# Shaping a minibinder against a NUDIX family protein

A tryptophan on a beta strand is the landmark of this site on the target, a MutT/NUDIX family protein. Around it lie a tyrosine, several loops and many acidic side chains.

Target sequence: MGRLIRNSAKALIIKNGKMLAIKLQENGEVWYIMPGGGQETEELLPDAACREVSEELGISVTPKELVFAVEGVHGERFHRVDLVFLCEYVAEIPNTALHGDTNQIGYDWLDIKTLNTQPLYPSKLRRQIMNLYEGKPHKVYLGNEEAGDPECLE

Starting minibinder sequence: NIMEELRDAVRRLFAKGLEVGRAVLAASRPVVKSGDAGEAERAAREIVAKHGLTEEDLRDILLLLNYMRENPEDRSVISMFISFLARNR

In silico complex, binder last:
């Protein structure tokens, strides 16, 4: 039986020229990923983004347009399709129990103007988020980023 | 080329399990710090034994550890490991 395909709804949350990212650490190495996670049965993608952000960060956001899609076809457990929604920050949610990965040590606001030099994954998002923020043309479908591929810095 | 060989080795190791990839990354720190080929050999054999791996896997682990030991300023292999961790969380 082949590897299952999983949709992950991700949130691009921009505030004061910075984007919110989940901070991960292992063996002294720090990296970032977009907040969000797997779509559940009978759940719309924007709702999944909102739910996952609430669970991971304890914040409420309003999802807007779908801005990027990127795949990871050779993931260990599944073929991942990341669907990134531009989201507006609304508020903190009081007294929320948070879920996070075992490696997650928090979050940071990453400076979008230097995003191409920061360890955000998938790396194909770095330049495209910079372009979106700067009002430049950007791609929506970014193709596949295999684990181990050379980082995309353009 | 050597970068393709390294990438393929990392991919094969993560296919054996996320914990195998993590073990090799963790072993790289003392191997690079010491610069000691004997440490790379010992670490690789310990990982193979602990995870029930093969002689082919041993060759992959040694390729990666020795490359990092011989090229401590080159973070390409570490970046490959991080890419796998980031895409397989």
């Amino acid at each position: 039986m082949g590897r299952l395909i999983r949709n992950s709804a991700k949130a691009l949350i921009i505030k004061n020229g910075k984007m919110l990212a989940i901070k991960l650490q292992e063996n002294g190495e720090v990296w970032y990923i977009m907040p969000g996670g797997g779509q559940e049965t009978e759940e719309l993608l924007p709702d999944a983004a909102c739910r996952e952000v609430s669970e991971e960060l304890g914040i409420s956001v309003t999802p807007k347009e779908l801005v990027f899609a990127v795949e990871g076809v050779h993931g260990e457990r599944f073929h991942r399709v990341d669907l990134v929604f531009l989201c507006e920050y609304v508020a903190e949610i009081p007294n929320t129990a948070l879920h996070g990965d075992t490696n997650q040590i928090g979050y940071d606001w990453l400076d979008i103007k230097t995003l191409n030099t920061q360890p955000l994954y998938p790396s194909k998002l770095r330049r495209q988020i910079m372009n979106l923020y700067e009002g430049k043309p950007h791609k929506v479908y970014l193709g596949n980023e295999e684990a181990g591929d050379p980082e995309c810095l353009e | 080329n050597i970068m393709e060989e390294l990438r393929d080795a990392v991919r094969r190791l993560f296919a054996k399990g996320l914990e195998v990839g993590r073990a090799v990354l963790a072993a790289s720190r003392p191997v690079v710090k010491s610069g000691d080929a004997g440490e790379a050999e010992r670490a690789a054999r310990e990982i193979v034994a602990k995870h029930g791996l093969t002689e082919e896997d041993l060759r992959d682990i040694l390729l990666l550890l020795n490359y990092m030991r011989e090229n401590p300023e080159d973070r390409s292999v570490i970046s490959m490991f991080i890419s796998f961790l980031a895409r397989n969380r």

All structures and outcomes here are computed rather than measured, with each replacement judged by how a structure prediction model rates the interface.

In the starting design, the binder's helix 5 lies across that tryptophan, W31, and the target's Y121. Helix 2 meets the target's turn from E26 to E29. Each mutant is built on and compared with the current lead, which is initially this design.

## Contact positions on helices 2 and 5

L25->K, in helix 2, is predicted to impair binding. The leucine rests against target N27 and hydrogen-bonds to it through its own backbone. The lysine mutant cannot be placed reliably, so the idea that a flexible, charged chain covers this turn poorly is only an inference.

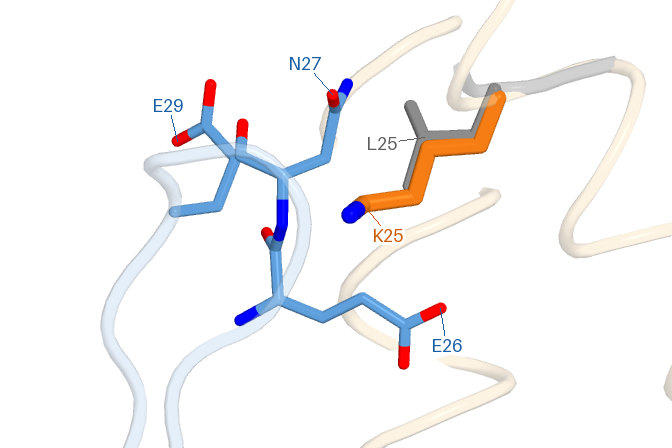
L25->K overlaid on the earlier pose, with the old side chain gray, the new one orange, and target E26, N27 and E29 blue. In every panel, a dashed line is a polar contact in that particular model; only those that persist from model to model count as bonds in the text.

I78->E, in helix 5, ranks lower than the current lead. The isoleucine lies against target E29, so a glutamate could bring two negative charges together. Repulsion is plausible, though the mutant's binding mode is too uncertain to show it.

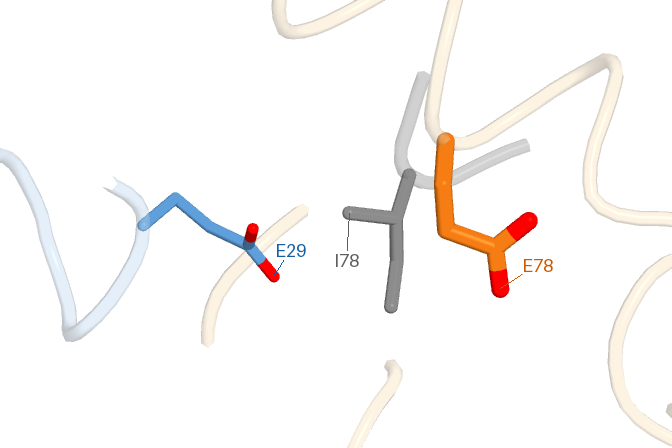
I78->E beside target E29.

With F84->T, further along helix 5, predicted binding is weaker. The phenylalanine covers target A147 and G148, small residues that let a ring approach the backbone. Threonine may be too short to do the same, but its contacts are unresolved.

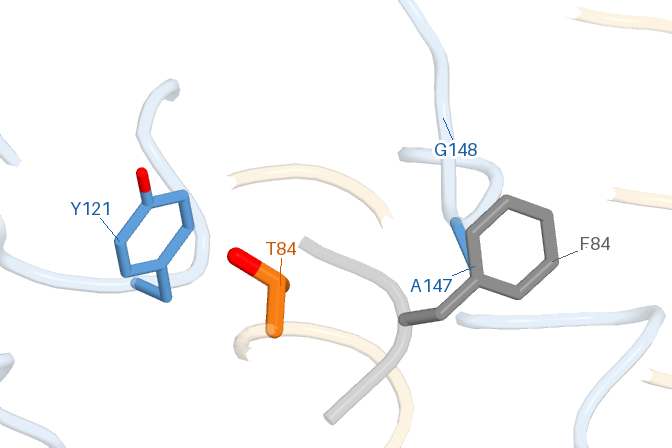
F84->T overlaid on the earlier pose, near target Y121, A147 and G148.

L25->M scores below the current lead. Methionine is nonpolar like leucine, yet no dependable arrangement emerges to show whether it still meets target N27. Hydrophobicity alone seems insufficient here, and shape may matter too.

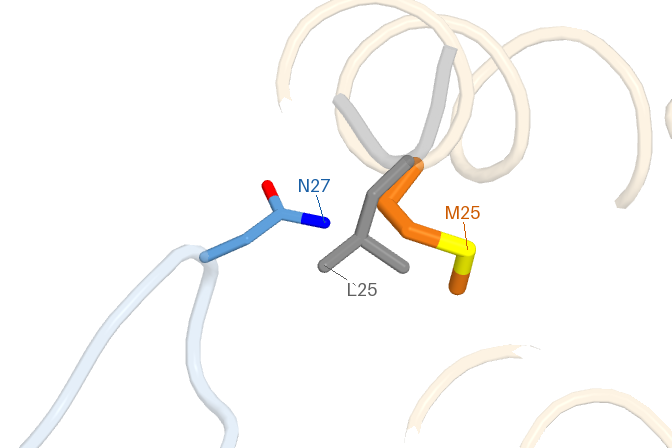
L25->M superimposed on the earlier pose beside target N27.

R87->K, late in helix 5, is predicted to be damaging. The arginine forms a salt bridge with target D82 and touches P122 and A147, while sitting near the target's positively charged R80. Lysine keeps that like charge on a smaller head group and may fill the space less well, although its placement is uncertain. The starting design remains the current lead.

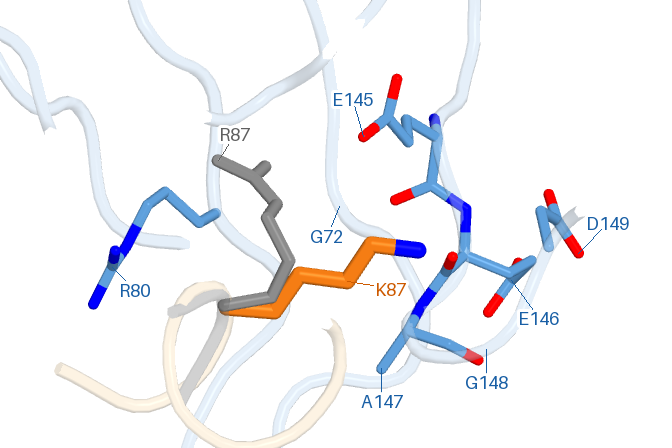
R87->K superimposed on the earlier pose, near target G72, R80 and E145 to D149.

## The binder's tail

R89->I, in the loop that ends the binder, is predicted to be advantageous and is carried forward. The arginine only grazes target I33, R77 and R80. Isoleucine instead settles against target W31, and its backbone hydrogen-bonds to target R80. The likely benefit is nonpolar contact with the indole ring, along with less positive charge near the target's arginines. Elsewhere, binder N88 gains a hydrogen bond to the backbone of target R77, while binder R7 loses its bond to target G148.

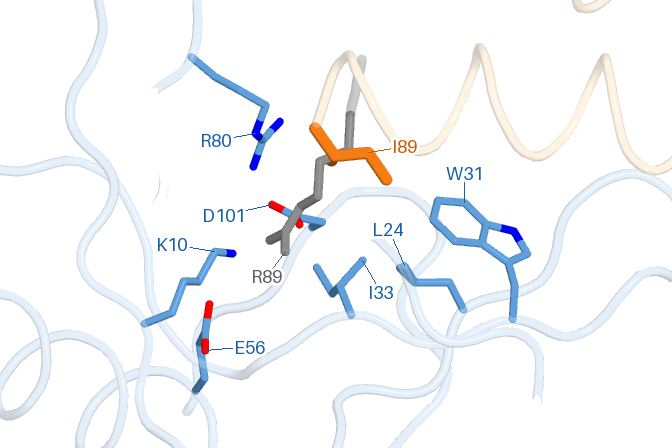
R89->I among target residues including W31, I33 and R80.

## The turn at N27 and the patch around G72

L25->F is predicted to improve binding, and this mutant becomes the current lead. The backbone hydrogen bond to target N27 survives, and the ring extends the contact to target E26 and E29. A broad, rigid face probably covers this turn better than leucine or the more flexible lysine and methionine.

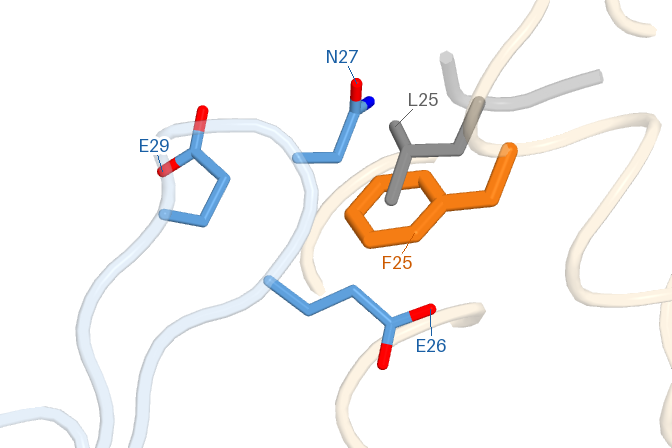
L25->F against target E26, N27 and E29.

R87->M ranks higher and is also kept. In the lead it is made from, the arginine no longer pairs with target D82; it touches target G72 and makes hydrogen bonds involving target R80 and E145. Methionine gives up those bonds and lies against G72 and E145, while the backbone of binder A86 takes over the link to R80. Binder A86 and I89 also gain contact with target W31 in this comparison. An uncharged chain may suit the neighborhood of R80 better than either arginine or lysine.

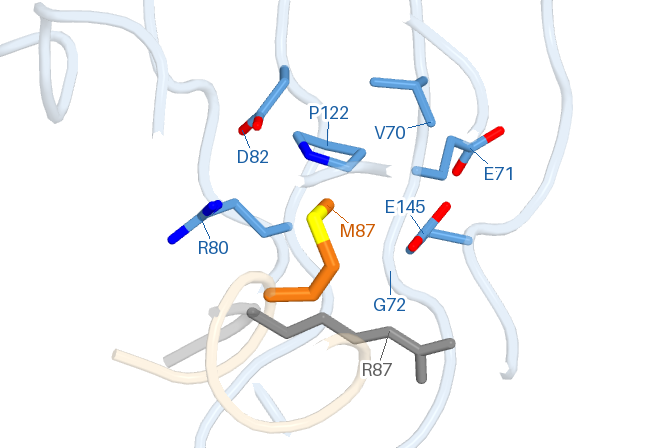
R87->M with target G72, R80, D82, P122 and E145.

A26->R, in helix 2, is predicted to be tolerated, and the current lead is unchanged. Alanine and arginine both merely brush target N27, which suggests a position at the margin of the interface.

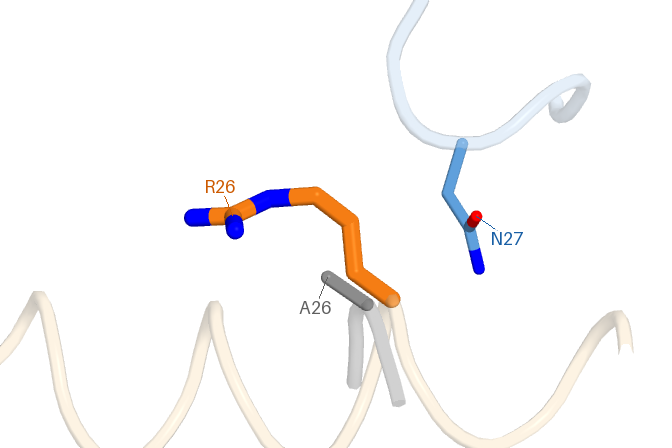
A26->R near target N27.

F25->V scores far below the current lead. The ring's contact with target E26 and N27 dwindles to a faint touch on N27, and the backbone hydrogen bond disappears. Valine is short and branches close to the backbone, so it probably cannot reach across the turn.

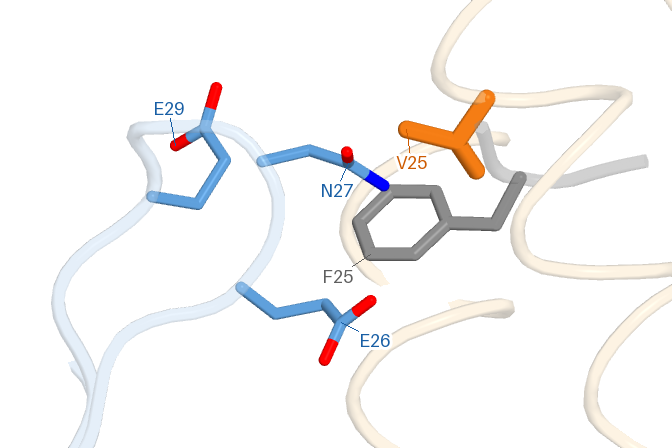
F25->V facing target E26, N27 and E29.

## The surface around W31

Together, R7->W in helix 1, A26->V in helix 2 and A86->S in helix 5 leave predicted binding about the same, and none is carried forward. Where R7 touches target A147, tryptophan spreads over E145 to A147. Binder position 26 still hardly reaches target N27. Serine trades alanine's nonpolar contact with target W31 for a hydrogen bond and keeps the backbone bond to target R80, while binder I89 loses touch with W31. Gains and losses may cancel, or each may be small.

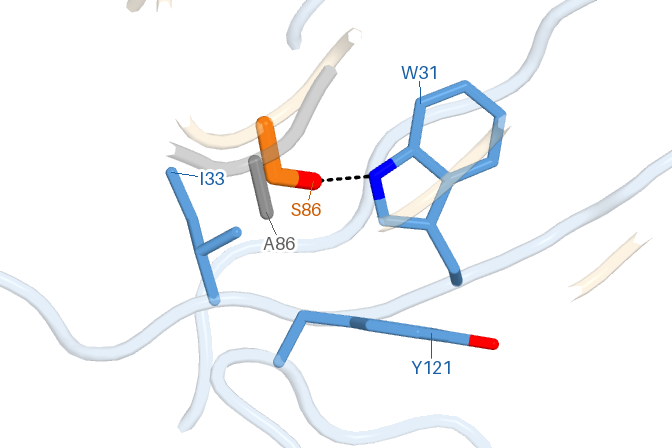
A86->S beside target W31, I33 and Y121.

The combination of I82->L and L85->F in helix 5 with I89->M in the tail scores above the current lead and takes its place. Binder L82 stays on target W31 and Y121 but leaves E29. Binder F85 still meets target E26 and W31, and M89 retains both the W31 contact and the backbone bond to target R80. Since the partners hardly change, the contacts do not explain the gain. A closer nonpolar fit around the tryptophan is possible, but no single replacement can be credited.

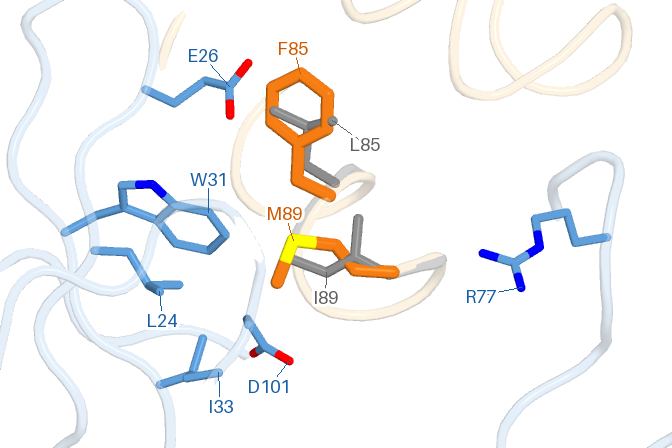
I89->M and L85->F with target residues including L24, E26, W31 and I33.

## The target loop from H74 to R77

N88->W, at the end of helix 5, is predicted to impair binding severely. Asparagine hydrogen-bonds to the backbone of target H74, whereas tryptophan lies along target G75, E76 and R77. A backbone-to-backbone hydrogen bond between binder F14 and target E76 is lost as well. The bulky ring seems to disturb the polar fit to this loop, and a new salt bridge from binder R29 to target E29 does not compensate.

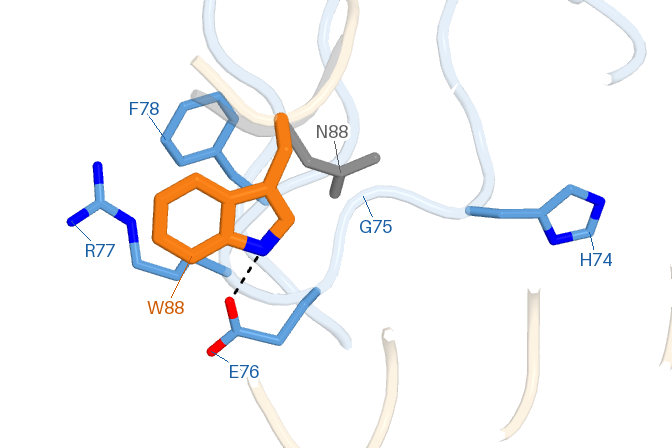
N88->W along target H74 to F78.

A mutant combining F25->Y in helix 2 with S79->M and N88->M in helix 5 ranks much lower. Tyrosine covers the same turn as phenylalanine but lacks the backbone bond to target N27. Binder S79 hydrogen-bonds to target Y121 and touches L153, whereas methionine only skims target Y121 and E151. Binder M88 exchanges the bond to target H74 for contact with E76. The binder also shifts, and its F14 loses the bond to E76. The missing hydrogen bonds are a plausible cause, though the blame cannot be apportioned.

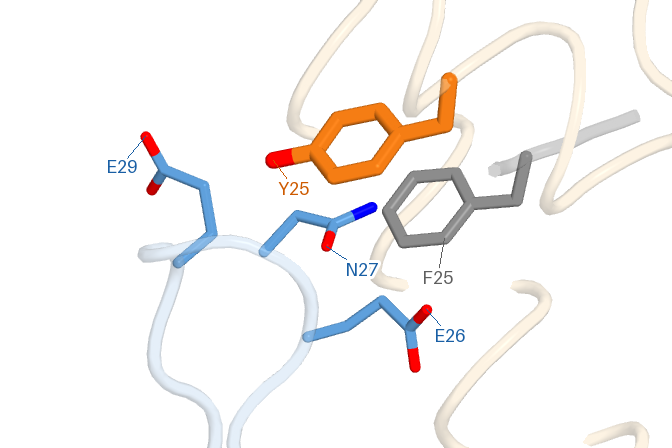
F25->Y next to target E26, N27 and E29.

With F14->T, in helix 1, predicted binding is far weaker, so the current lead stands. The backbone bond to target E76 vanishes, and threonine makes only glancing contact with target A147. Binder R11 loses target H74, and binder A86 loses target Y121, although binder M87 and N88 gain contact with target G75. Because the original bond uses main-chain atoms, the ring probably acts indirectly by holding helix 1 in position.

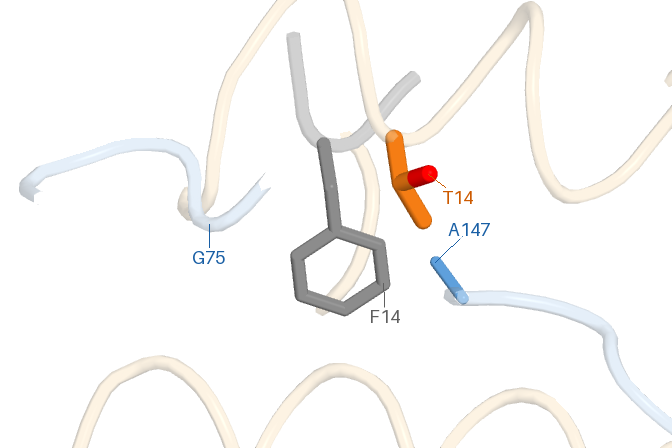
F14->T with target G75 and A147.

## What the target asks of a binder

The best design overall carries L25->F, I82->L, L85->F, R87->M and R89->M, the last by way of isoleucine. It ranks far above the starting design, and its interface is predicted with confidence.

Final sequence: NIMEELRDAVRRLFAKGLEVGRAVFAASRPVVKSGDAGEAERAAREIVAKHGLTEEDLRDILLLLNYMRENPEDRSVISMFLSFFAMNM

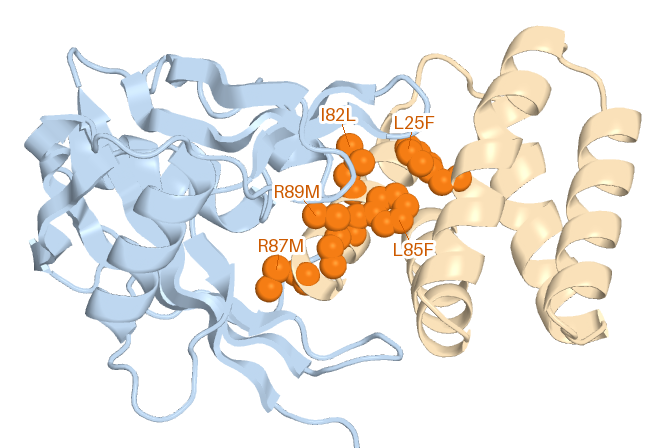
The whole final complex, with the target pale blue, the binder pale orange, and side chains that differ from the start as orange spheres.

The predictions favor a nonpolar cluster around target W31, supplied here by binder L82, F85, A86 and M89. They prefer methionine to a positive charge at binder position 87, near target R80. At binder position 25 they favor phenylalanine across the target's E26 to E29 turn, with I78 beside that turn and F84 against target H74 and A147.

Hydrogen bonds frame these contacts. The favored design links binder N88 to the backbone of target H74, the backbone of binder F14 to target E76, and binder S79 to target Y121, although S79 is never varied alone. Binder position 26 appears permissive.

The predictions argue against short or flexible side chains at binder position 25, glutamate at 78, threonine in place of the rings at 14 and 84, positive charge at 87 and 89, and a bulky residue at 88.